Target: the bacterial HigA family addiction module antidote protein, with the sequence MVRIPTHRQPTPPGEMLLEEFLLPMSITQRQLADAIHVPYQRINEIVNGRRGITPATALRLAKFFEVSPDFWMNLQLRWDLYQAQQSESHGLQNNKKQGACPHRQNSKWQFW

Starting nanobody, numbered sequentially along the chain: EVQLVESGGGLVQAGGSLRLSCVASGIDIADDVMAWYRQPPGNERDWVATILLDYTAYADSVKGRFTVSRDNAKNTLYLQMNSLEPEDTATYYCWDHDNRIWGQGTLVTVSS

The predicted pose of the binder on its target:
């Protein structure tokens, strides 16, 4: 289960790609783009936080880096939920809750 | 004080195994992007493995031999290293990408 921090932003997907994969492996953005057959600009925009990772891109990254596509999709999900939570925090406080629901407050991420 | 403290390093013969631990204090690492890096003597720091929740990624040089895991109840990250080779000799560092914190390192020496 993905938990969203309330006091700091999670790692953006593009930052993870650049800092934990491309830089350590000495792979340029252009080399990656060529290898997975996408335009250079798409990789550049992902790395700079201007574009999210779509499922199609996640599959290409997963094949190239030999990690699960879910790795990339969970990074994106975590980022998207954080951004949505920040922009919607006031409105969400006004939502009514469905009655008493079992949930684990003390172990994992919670929505408020 | 927020810190990461690695342990479990030491001298081991080639083909042997070690388990490294990284204990976090002052922060909860359960949902953080955590990684292991290593710095061979006289060389730059190299990426080893990354974990987010149950999803993992490994450098090609360690795939199949090393396993990263965590125990959230103990706030601890692990690196199980099997089939060690002299080329694995390095100081191993724990990295919390979300908090931008390094551990102090633990030395692993693999003798032939």
């Amino acid at each position: 289960m993905v938990r969203i921090p309330t006091h700091r932003q999670p790692t953006p997907p593009g930052e993870m790609l650049l800092e934990e994969f491309l830089l350590p492996m000495s792979i340029t953005q252009r080399q990656l783009a060529d290898a997975i057959h996408v335009p250079y600009q798409r990789i550049n925009e992902i790395v700079n936080g201007r574009r999210g990772i779509t499922p199609a891109t996640a599959l290409r990254l997963a094949k190239f880096f030999e990690v699960s596509p879910d790795f990339w999709m969970n990074l994106q999900l975590r980022w998207d939920l954080y951004q949505a939570q920040q922009s919607e925090s006031h409105g969400l406080q006004n939502n009514k809750k469905q009655g008493a629901c079992p949930h684990r407050q003390n172990s994992k991420w919670q929505f408020w | 004080e927020v810190q990461l403290v690695e342990s479990g390093g030491g001298l081991v013969q080639a083909g042997g195994s070690l388990r490294l631990s990284c204990v976090a204090s002052g922060i909860d690492i359960a949902d953080d992007v955590m990684a292991w890096y290593r710095q061979p003597p006289g060389n730059e720091r190299d990426w080893v493995a990354t974990i987010l929740l149950d999803y993992t990624a490994y450098a090609d040089s360690v795939k199949g031999r090393f396993t990263v895991s965590r125990d959230n109840a103990k706030n601890t990250l692990y690196l199980q290293m099997n089939s060690l080779e002299p080329e694995d000799t390095a100081t191993y560092y724990c990295w919390d990408h979300d908090n931008r914190i390094w551990g102090q390192g633990t030395l692993v020496t693999v003798s032939s």

All structures and binding outcomes here are computed predictions, not experimental measurements.

## Mutant 1

The nanobody takes two substitutions: aspartate 31 to asparagine in CDR1 and asparagine 99 to arginine in CDR3. Asp31 forms a salt bridge with target Arg3 and a backbone hydrogen bond to Arg78, while Asn99 hydrogen-bonds to target Arg8.

The modelled interaction gets stronger, and this mutant becomes the parent sequence. Asn31 gives up the salt bridge but keeps its packing on Arg3 and the backbone bond. Arg99 lies against Arg8, a like charge, and the nanobody's Trp95 loses its hydrogen bond to target Glu20. These contacts do not explain the gain.

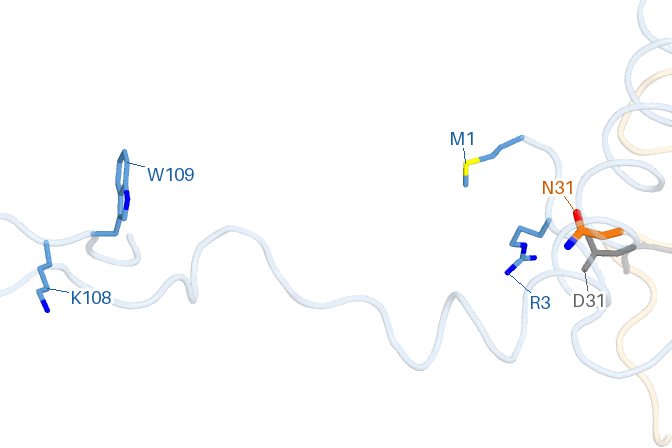
Aspartate 31 to asparagine near target Met1, Arg3, Lys108 and Trp109, with the old side chain gray, the new one orange and the target blue. The close-ups each come from a single predicted structure, whose polar contacts are dashed; the text follows the consensus of the predictions, so the two can differ.

## Mutant 2

Asparagine 31 goes to leucine, and CDR2 leucine 52 to isoleucine. Asn31 contacts target Arg3 and Arg78; Leu52 rests on the target's helical Phe71, Asn74, Leu75 and Arg78.

The modelled interaction is much weaker, with no reliable pose. Isoleucine branches closer to the backbone and may fit this surface poorly, but Leu31 could also be responsible.

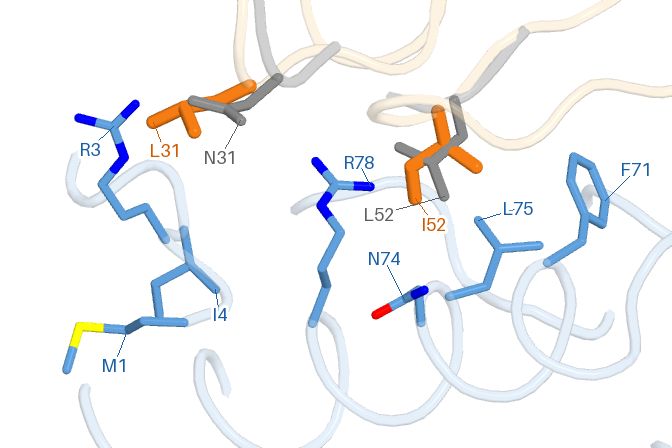
Leucine 52 to isoleucine and asparagine 31 to leucine, with target Arg3, Phe71, Leu75 and Arg78.

## Mutant 3

Alanine 30 becomes serine in CDR1, while in CDR2 aspartate 54 becomes glutamate and tyrosine 55 becomes phenylalanine. Ala30 grazes target Arg3, and Asp54 has no lasting contact. Tyr55 packs against target Ser68, Asp70 and Phe71 and hydrogen-bonds to Asp70.

The modelled interaction strengthens, so all three substitutions enter the parent sequence. Phe55 keeps the packing without the hydrogen bond, while Ser30 and Glu54 make no consistent contact. The ring appears to matter more than its hydroxyl, though no single substitution can take the credit.

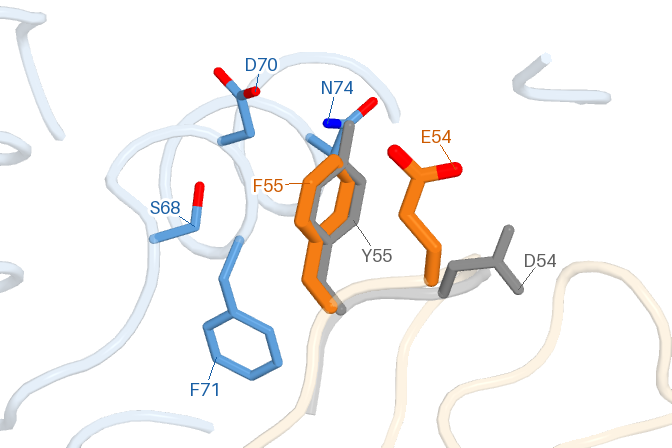
Tyrosine 55 to phenylalanine and aspartate 54 to glutamate, with target Ser68, Asp70, Phe71 and Asn74.

## Mutant 4

Phenylalanine 55 changes to asparagine, as does arginine 100 in CDR3. Phe55 covers target Ser68, Asp70 and Phe71, and Arg100 forms a salt bridge with target Glu15.

This pair greatly weakens the modelled interaction and leaves the pose uncertain. An aromatic surface and a complementary charge disappear together, and either loss might be enough.

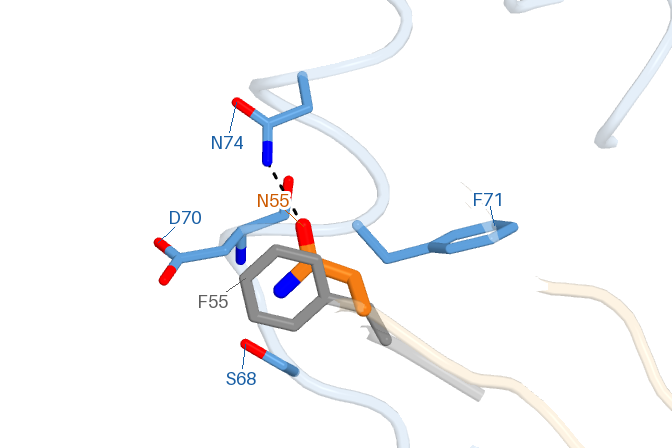
Phenylalanine 55 to asparagine beside target Ser68, Asp70, Phe71 and Asn74.

## Mutant 5

The substitutions are phenylalanine 55 to leucine and CDR3 aspartate 98 to glutamate. Phe55 lies on the patch around target Phe71. Asp98 hydrogen-bonds to target Thr11, including its backbone, and pairs with Arg78.

No dependable pose emerges, and the modelled interaction is far weaker. Both substitutions preserve general chemistry, so shape is the likely problem: leucine lacks a flat face, and glutamate may overreach the partners of Asp98.

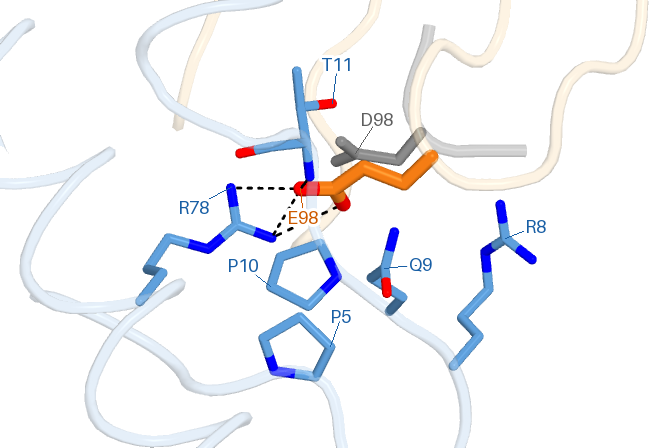
Aspartate 98 to glutamate among target Arg8, Pro10, Thr11 and Arg78.

## Mutant 6

CDR1 aspartate 32 goes to glutamate, together with arginine 100 to asparagine. The old residues make salt bridges with target Arg8 and Glu15, respectively.

The modelled interaction weakens sharply, without a settled pose. Asn100 has now appeared with different partners and the same outcome, which casts suspicion on losing the arginine without clearing Glu32.

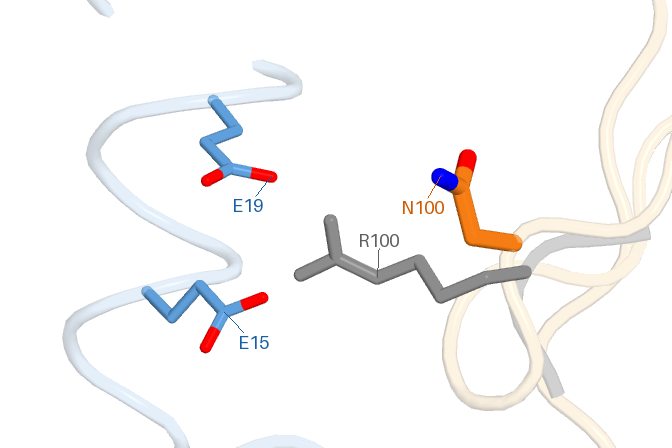
Arginine 100 to asparagine near target Glu15 and Glu19, overlaid on the parent's pose.

## Mutant 7

The only substitution is leucine 52 to tryptophan. Leu52 sits against target Phe71, Asn74, Leu75 and Arg78.

The result is a weaker modelled interaction. Trp52 keeps those neighbours and, along with the nanobody's Leu53, reaches target Val2. However, framework Tyr37 and Trp47 lose hydrogen bonds to target Glu20, and CDR2 Thr50 comes off Phe71. The bulky ring probably shifts the nanobody at the expense of contacts elsewhere.

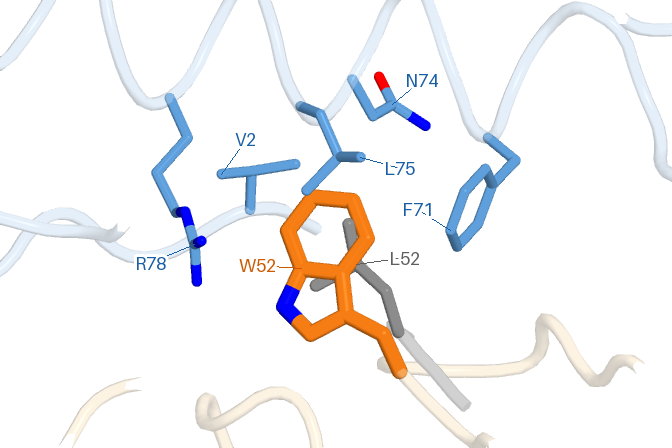
Leucine 52 to tryptophan with target Val2, Phe71, Asn74, Leu75 and Arg78.

## Mutant 8

Asparagine 31 returns to aspartate. In the current parent sequence, Asn31 only brushes target Met1, Val2, Arg3 and Arg78.

The modelled interaction gets weaker, even though Asp31 restores the salt bridge with Arg3 and the backbone bond to Arg78. An ion pair on an exposed loop may not repay the cost of shedding water. This reversal suggests that Asn31 contributes to the gain in mutant 1.

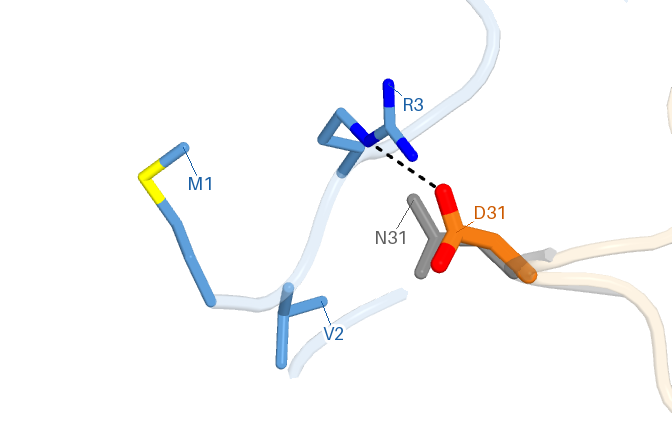
Asparagine 31 to aspartate beside target Met1, Val2 and Arg3.

## Mutant 9

Leucine 52 becomes methionine, and arginine 99 becomes lysine. Leu52 occupies the surface around target Phe71 and Leu75, while Arg99 leans on target Arg8.

A far weaker modelled interaction follows, with no trustworthy pose. Flexible methionine may fill the site less snugly, and lysine lacks the flat group that lets arginines stack. The two effects cannot be separated.

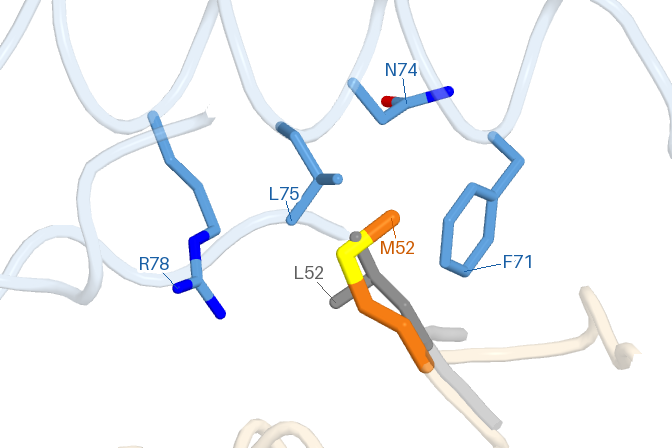
Leucine 52 to methionine against target Phe71, Asn74, Leu75 and Arg78.

## Mutant 10

This mutant combines leucine 52 to arginine with arginine 100 to isoleucine. Leu52 touches target Phe71, Asn74, Leu75 and Arg78; Arg100 pairs with target Glu15.

The modelled interaction becomes much weaker, and no clear pose is found. Arg52 would bring positive charge to a partly hydrophobic patch beside Arg78, and Ile100 cannot pair with a glutamate, so both are plausible causes.

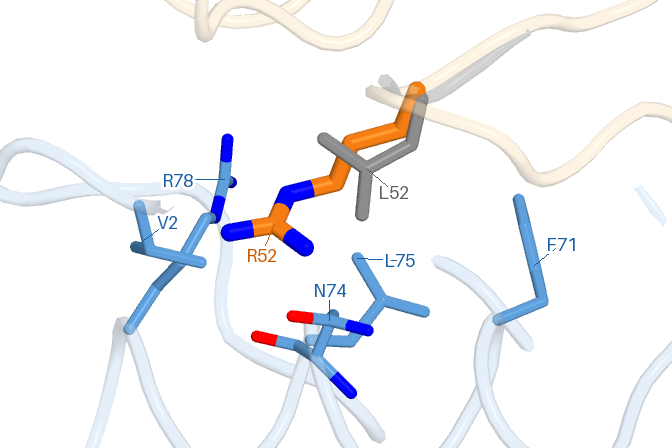
Leucine 52 to arginine near target Phe71, Leu75 and Arg78, overlaid on the parent's pose.

## Mutant 11

Serine 30 changes to aspartate, and CDR2 leucine 53 to glutamine. Ser30 has no regular partner, and Leu53 packs against target Asn74.

Together they weaken the modelled interaction. Asp30 gains a salt bridge with target Arg3, and Gln53 hydrogen-bonds to the backbone of Met1. Polar contacts with this probably mobile chain end may be worth less than the leucine's packing.

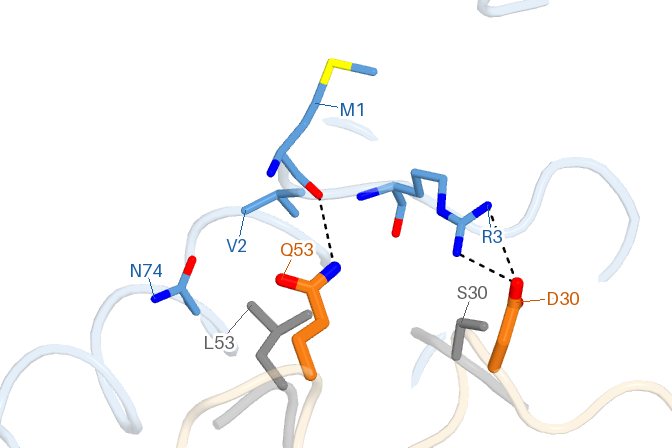
Leucine 53 to glutamine and serine 30 to aspartate, with target Met1, Val2, Arg3 and Asn74.

## Mutant 12

CDR1 receives aspartate 28 to alanine, serine 30 to tyrosine and aspartate 32 to glutamate. Of the old residues, only Asp32 has a steady contact, its salt bridge with target Arg8.

The modelled interaction gets considerably weaker. Ala28 stays clear of the target, Glu32 keeps the bridge, Tyr30 packs on and hydrogen-bonds to target Arg3, and the nanobody's Asn31 gains a bond to the Arg3 backbone. The contacts offer no explanation, although Glu32 is shared with mutant 6.

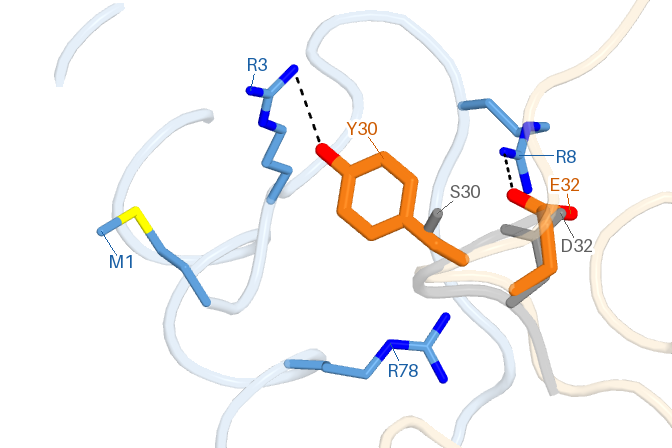
Aspartate 32 to glutamate and serine 30 to tyrosine, with target Met1, Arg3, Arg8 and Arg78.

## Mutant 13

Phenylalanine 55 goes to arginine, replacing the ring that lies over target Ser68, Asp70 and Phe71.

The modelled interaction weakens. Arg55 forms a salt bridge with Asp70 and still touches Phe71, but leaves Ser68. The ion pair apparently does not make up for the aromatic packing.

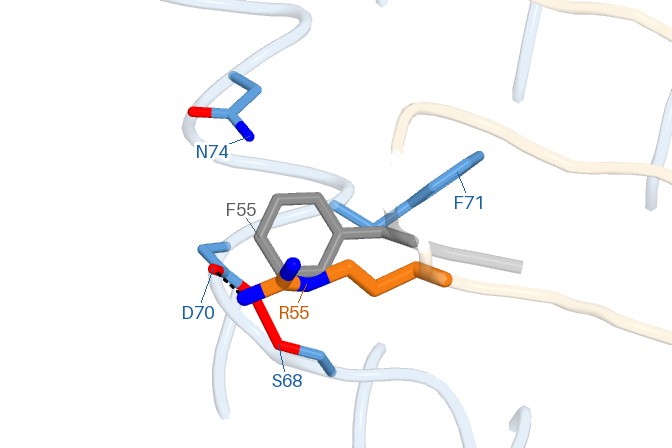
Phenylalanine 55 to arginine with target Ser68, Asp70, Phe71 and Asn74.

## Mutant 14

Asparagine 31, in light contact with target Arg3 and its surroundings, becomes glutamate.

This gives a weaker modelled interaction. Like aspartate, Glu31 bridges to Arg3 and makes the backbone bond to Arg78. The nanobody's Phe55 trades target Ser68 for Asn74, and its Lys63 gains a bond to the backbone of target Phe65. With both acids trailing asparagine, charge seems a likelier drawback than length.

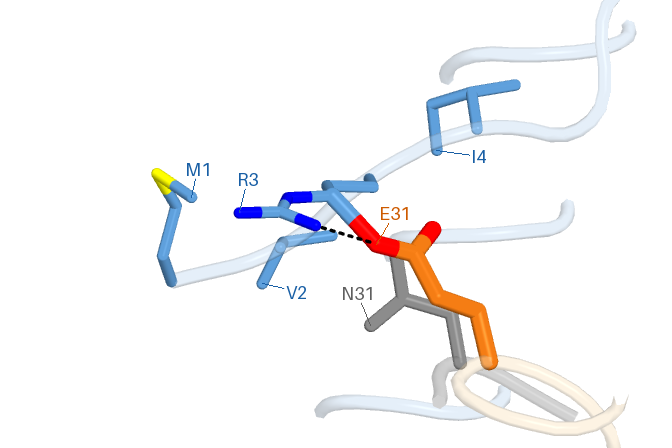
Asparagine 31 to glutamate near target Met1, Val2, Arg3 and Ile4.

## Mutant 15

In CDR2, threonine 56 becomes proline. Thr56 makes only glancing contact with target Val67.

The modelled interaction gets much stronger, and the mutant becomes the parent sequence. Pro56 also just skims Val67. Meanwhile the nanobody's Trp47 and His97 lose hydrogen bonds to target Glu20 and Glu15, respectively, and Leu52 leaves Arg78. Contacts do not account for the gain; proline may instead stiffen CDR2 in a shape that presents Phe55 and its neighbours well.

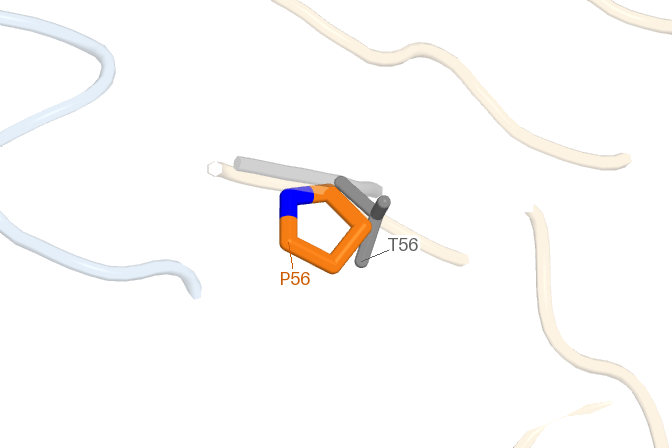
Threonine 56 to proline, with no target residue near enough to draw.

## Mutant 16

Asparagine 31 changes to tryptophan, and leucine 52 to aspartate. In this parent sequence, Asn31 contacts target Arg3 and Arg78, and Leu52 rests on Phe71, Asn74 and Leu75.

The modelled interaction is far weaker, with the pose unresolved. Burying a carboxylate against hydrophobic residues is probably costly, though the bulk of Trp31 may also interfere.

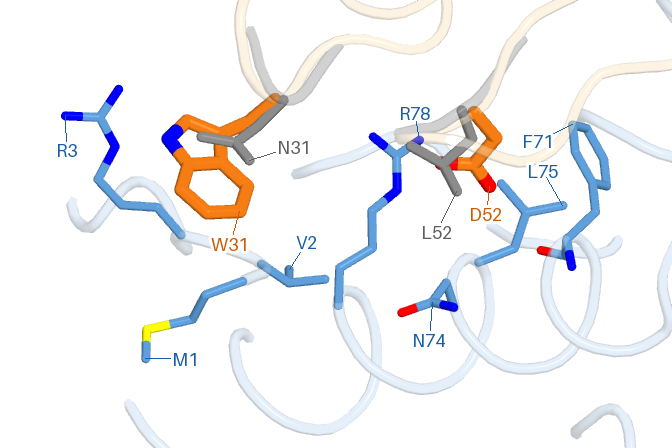
Asparagine 31 to tryptophan and leucine 52 to aspartate near target Arg3, Phe71 and Leu75, overlaid on the parent's pose.

## Mutant 17

Threonine 50 goes to tyrosine, and aspartate 98 to glutamine. Thr50 hydrogen-bonds to target Glu20 and packs against Phe71; Asp98 links target Thr11 and Arg78.

The pair leaves a much weaker modelled interaction and no convincing pose. Tyrosine may crowd the space that threonine fills, while glutamine is longer than aspartate and lacks the charge for Arg78.

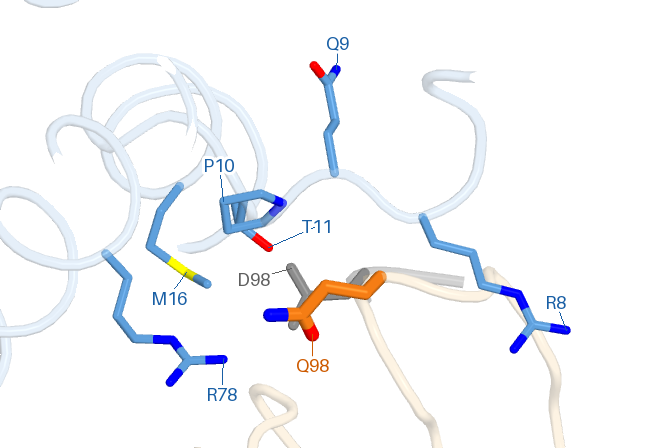
Aspartate 98 to glutamine among target Arg8, Thr11, Met16 and Arg78.

## Mutant 18

Arginine 99, which lies against target Arg8, returns to asparagine.

The modelled interaction is essentially unchanged, and the parent sequence keeps Arg99. Asn99 packs on Arg8 and recovers its hydrogen bond. Either residue seems acceptable, further pointing to Asn31 as the useful substitution in mutant 1.

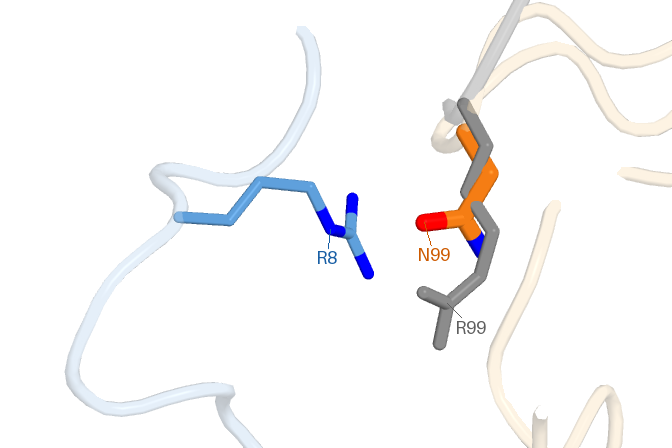
Arginine 99 to asparagine beside target Arg8.

## Mutant 19

Phenylalanine 55 goes to arginine again, now next to Pro56. The ring still covers target Ser68, Asp70 and Phe71.

This time the modelled interaction gets far weaker. Arg55 retains all those neighbours and adds a salt bridge with Asp70, so the contacts alone do not explain the drop. The site probably prefers a neutral ring, and a stiffer loop may be less forgiving.

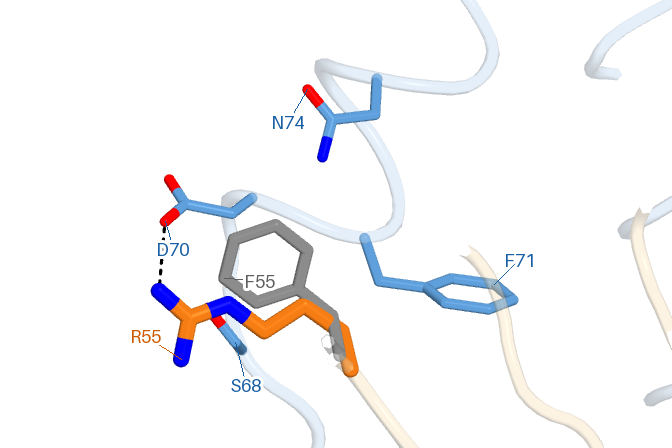
Phenylalanine 55 to arginine near target Ser68, Asp70, Phe71 and Asn74.

## What the predictions favor

The best design is mutant 15, whose modelled interaction is much stronger than that of the starting nanobody. It carries Ser30, Asn31, Glu54, Phe55, Pro56 and Arg99.

Final sequence: EVQLVESGGGLVQAGGSLRLSCVASGIDISNDVMAWYRQPPGNERDWVATILLEFPAYADSVKGRFTVSRDNAKNTLYLQMNSLEPEDTATYYCWDHDRRIWGQGTLVTVSS

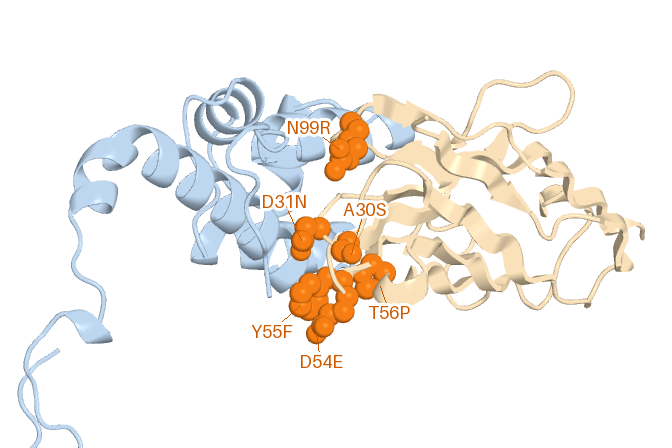
The final complex, with the target pale blue, the nanobody pale orange and the substituted side chains as orange spheres.

The predictions favor a closely fitted CDR2 over the target's Phe71 and Leu75: leucine at 52, an aromatic ring at 55 and proline at 56. Around them, the nanobody's Ala57 packs on target Phe21 and Val67, Trp47 on Pro24 and Met25, and Val33 on Met16, although these positions are never varied.

The polar contacts appear to need matching charge and length. The nanobody's Asp32 meets target Arg8, Asp98 holds Thr11 and Arg78, and Arg100 pairs with Glu15 and Glu19. Every mutant altering one of these is predicted to bind much more weakly, but always alongside other substitutions. Tyr37, Thr50, Trp95 and His97 hydrogen-bond to target Glu20. Position 31 favors neutral asparagine, and position 99 accepts arginine or asparagine.

The predictions argue against tryptophan at 52, arginine at 55 and acids at 31. An added salt bridge with target Arg3 or Asp70 is not in itself a sign of stronger predicted binding.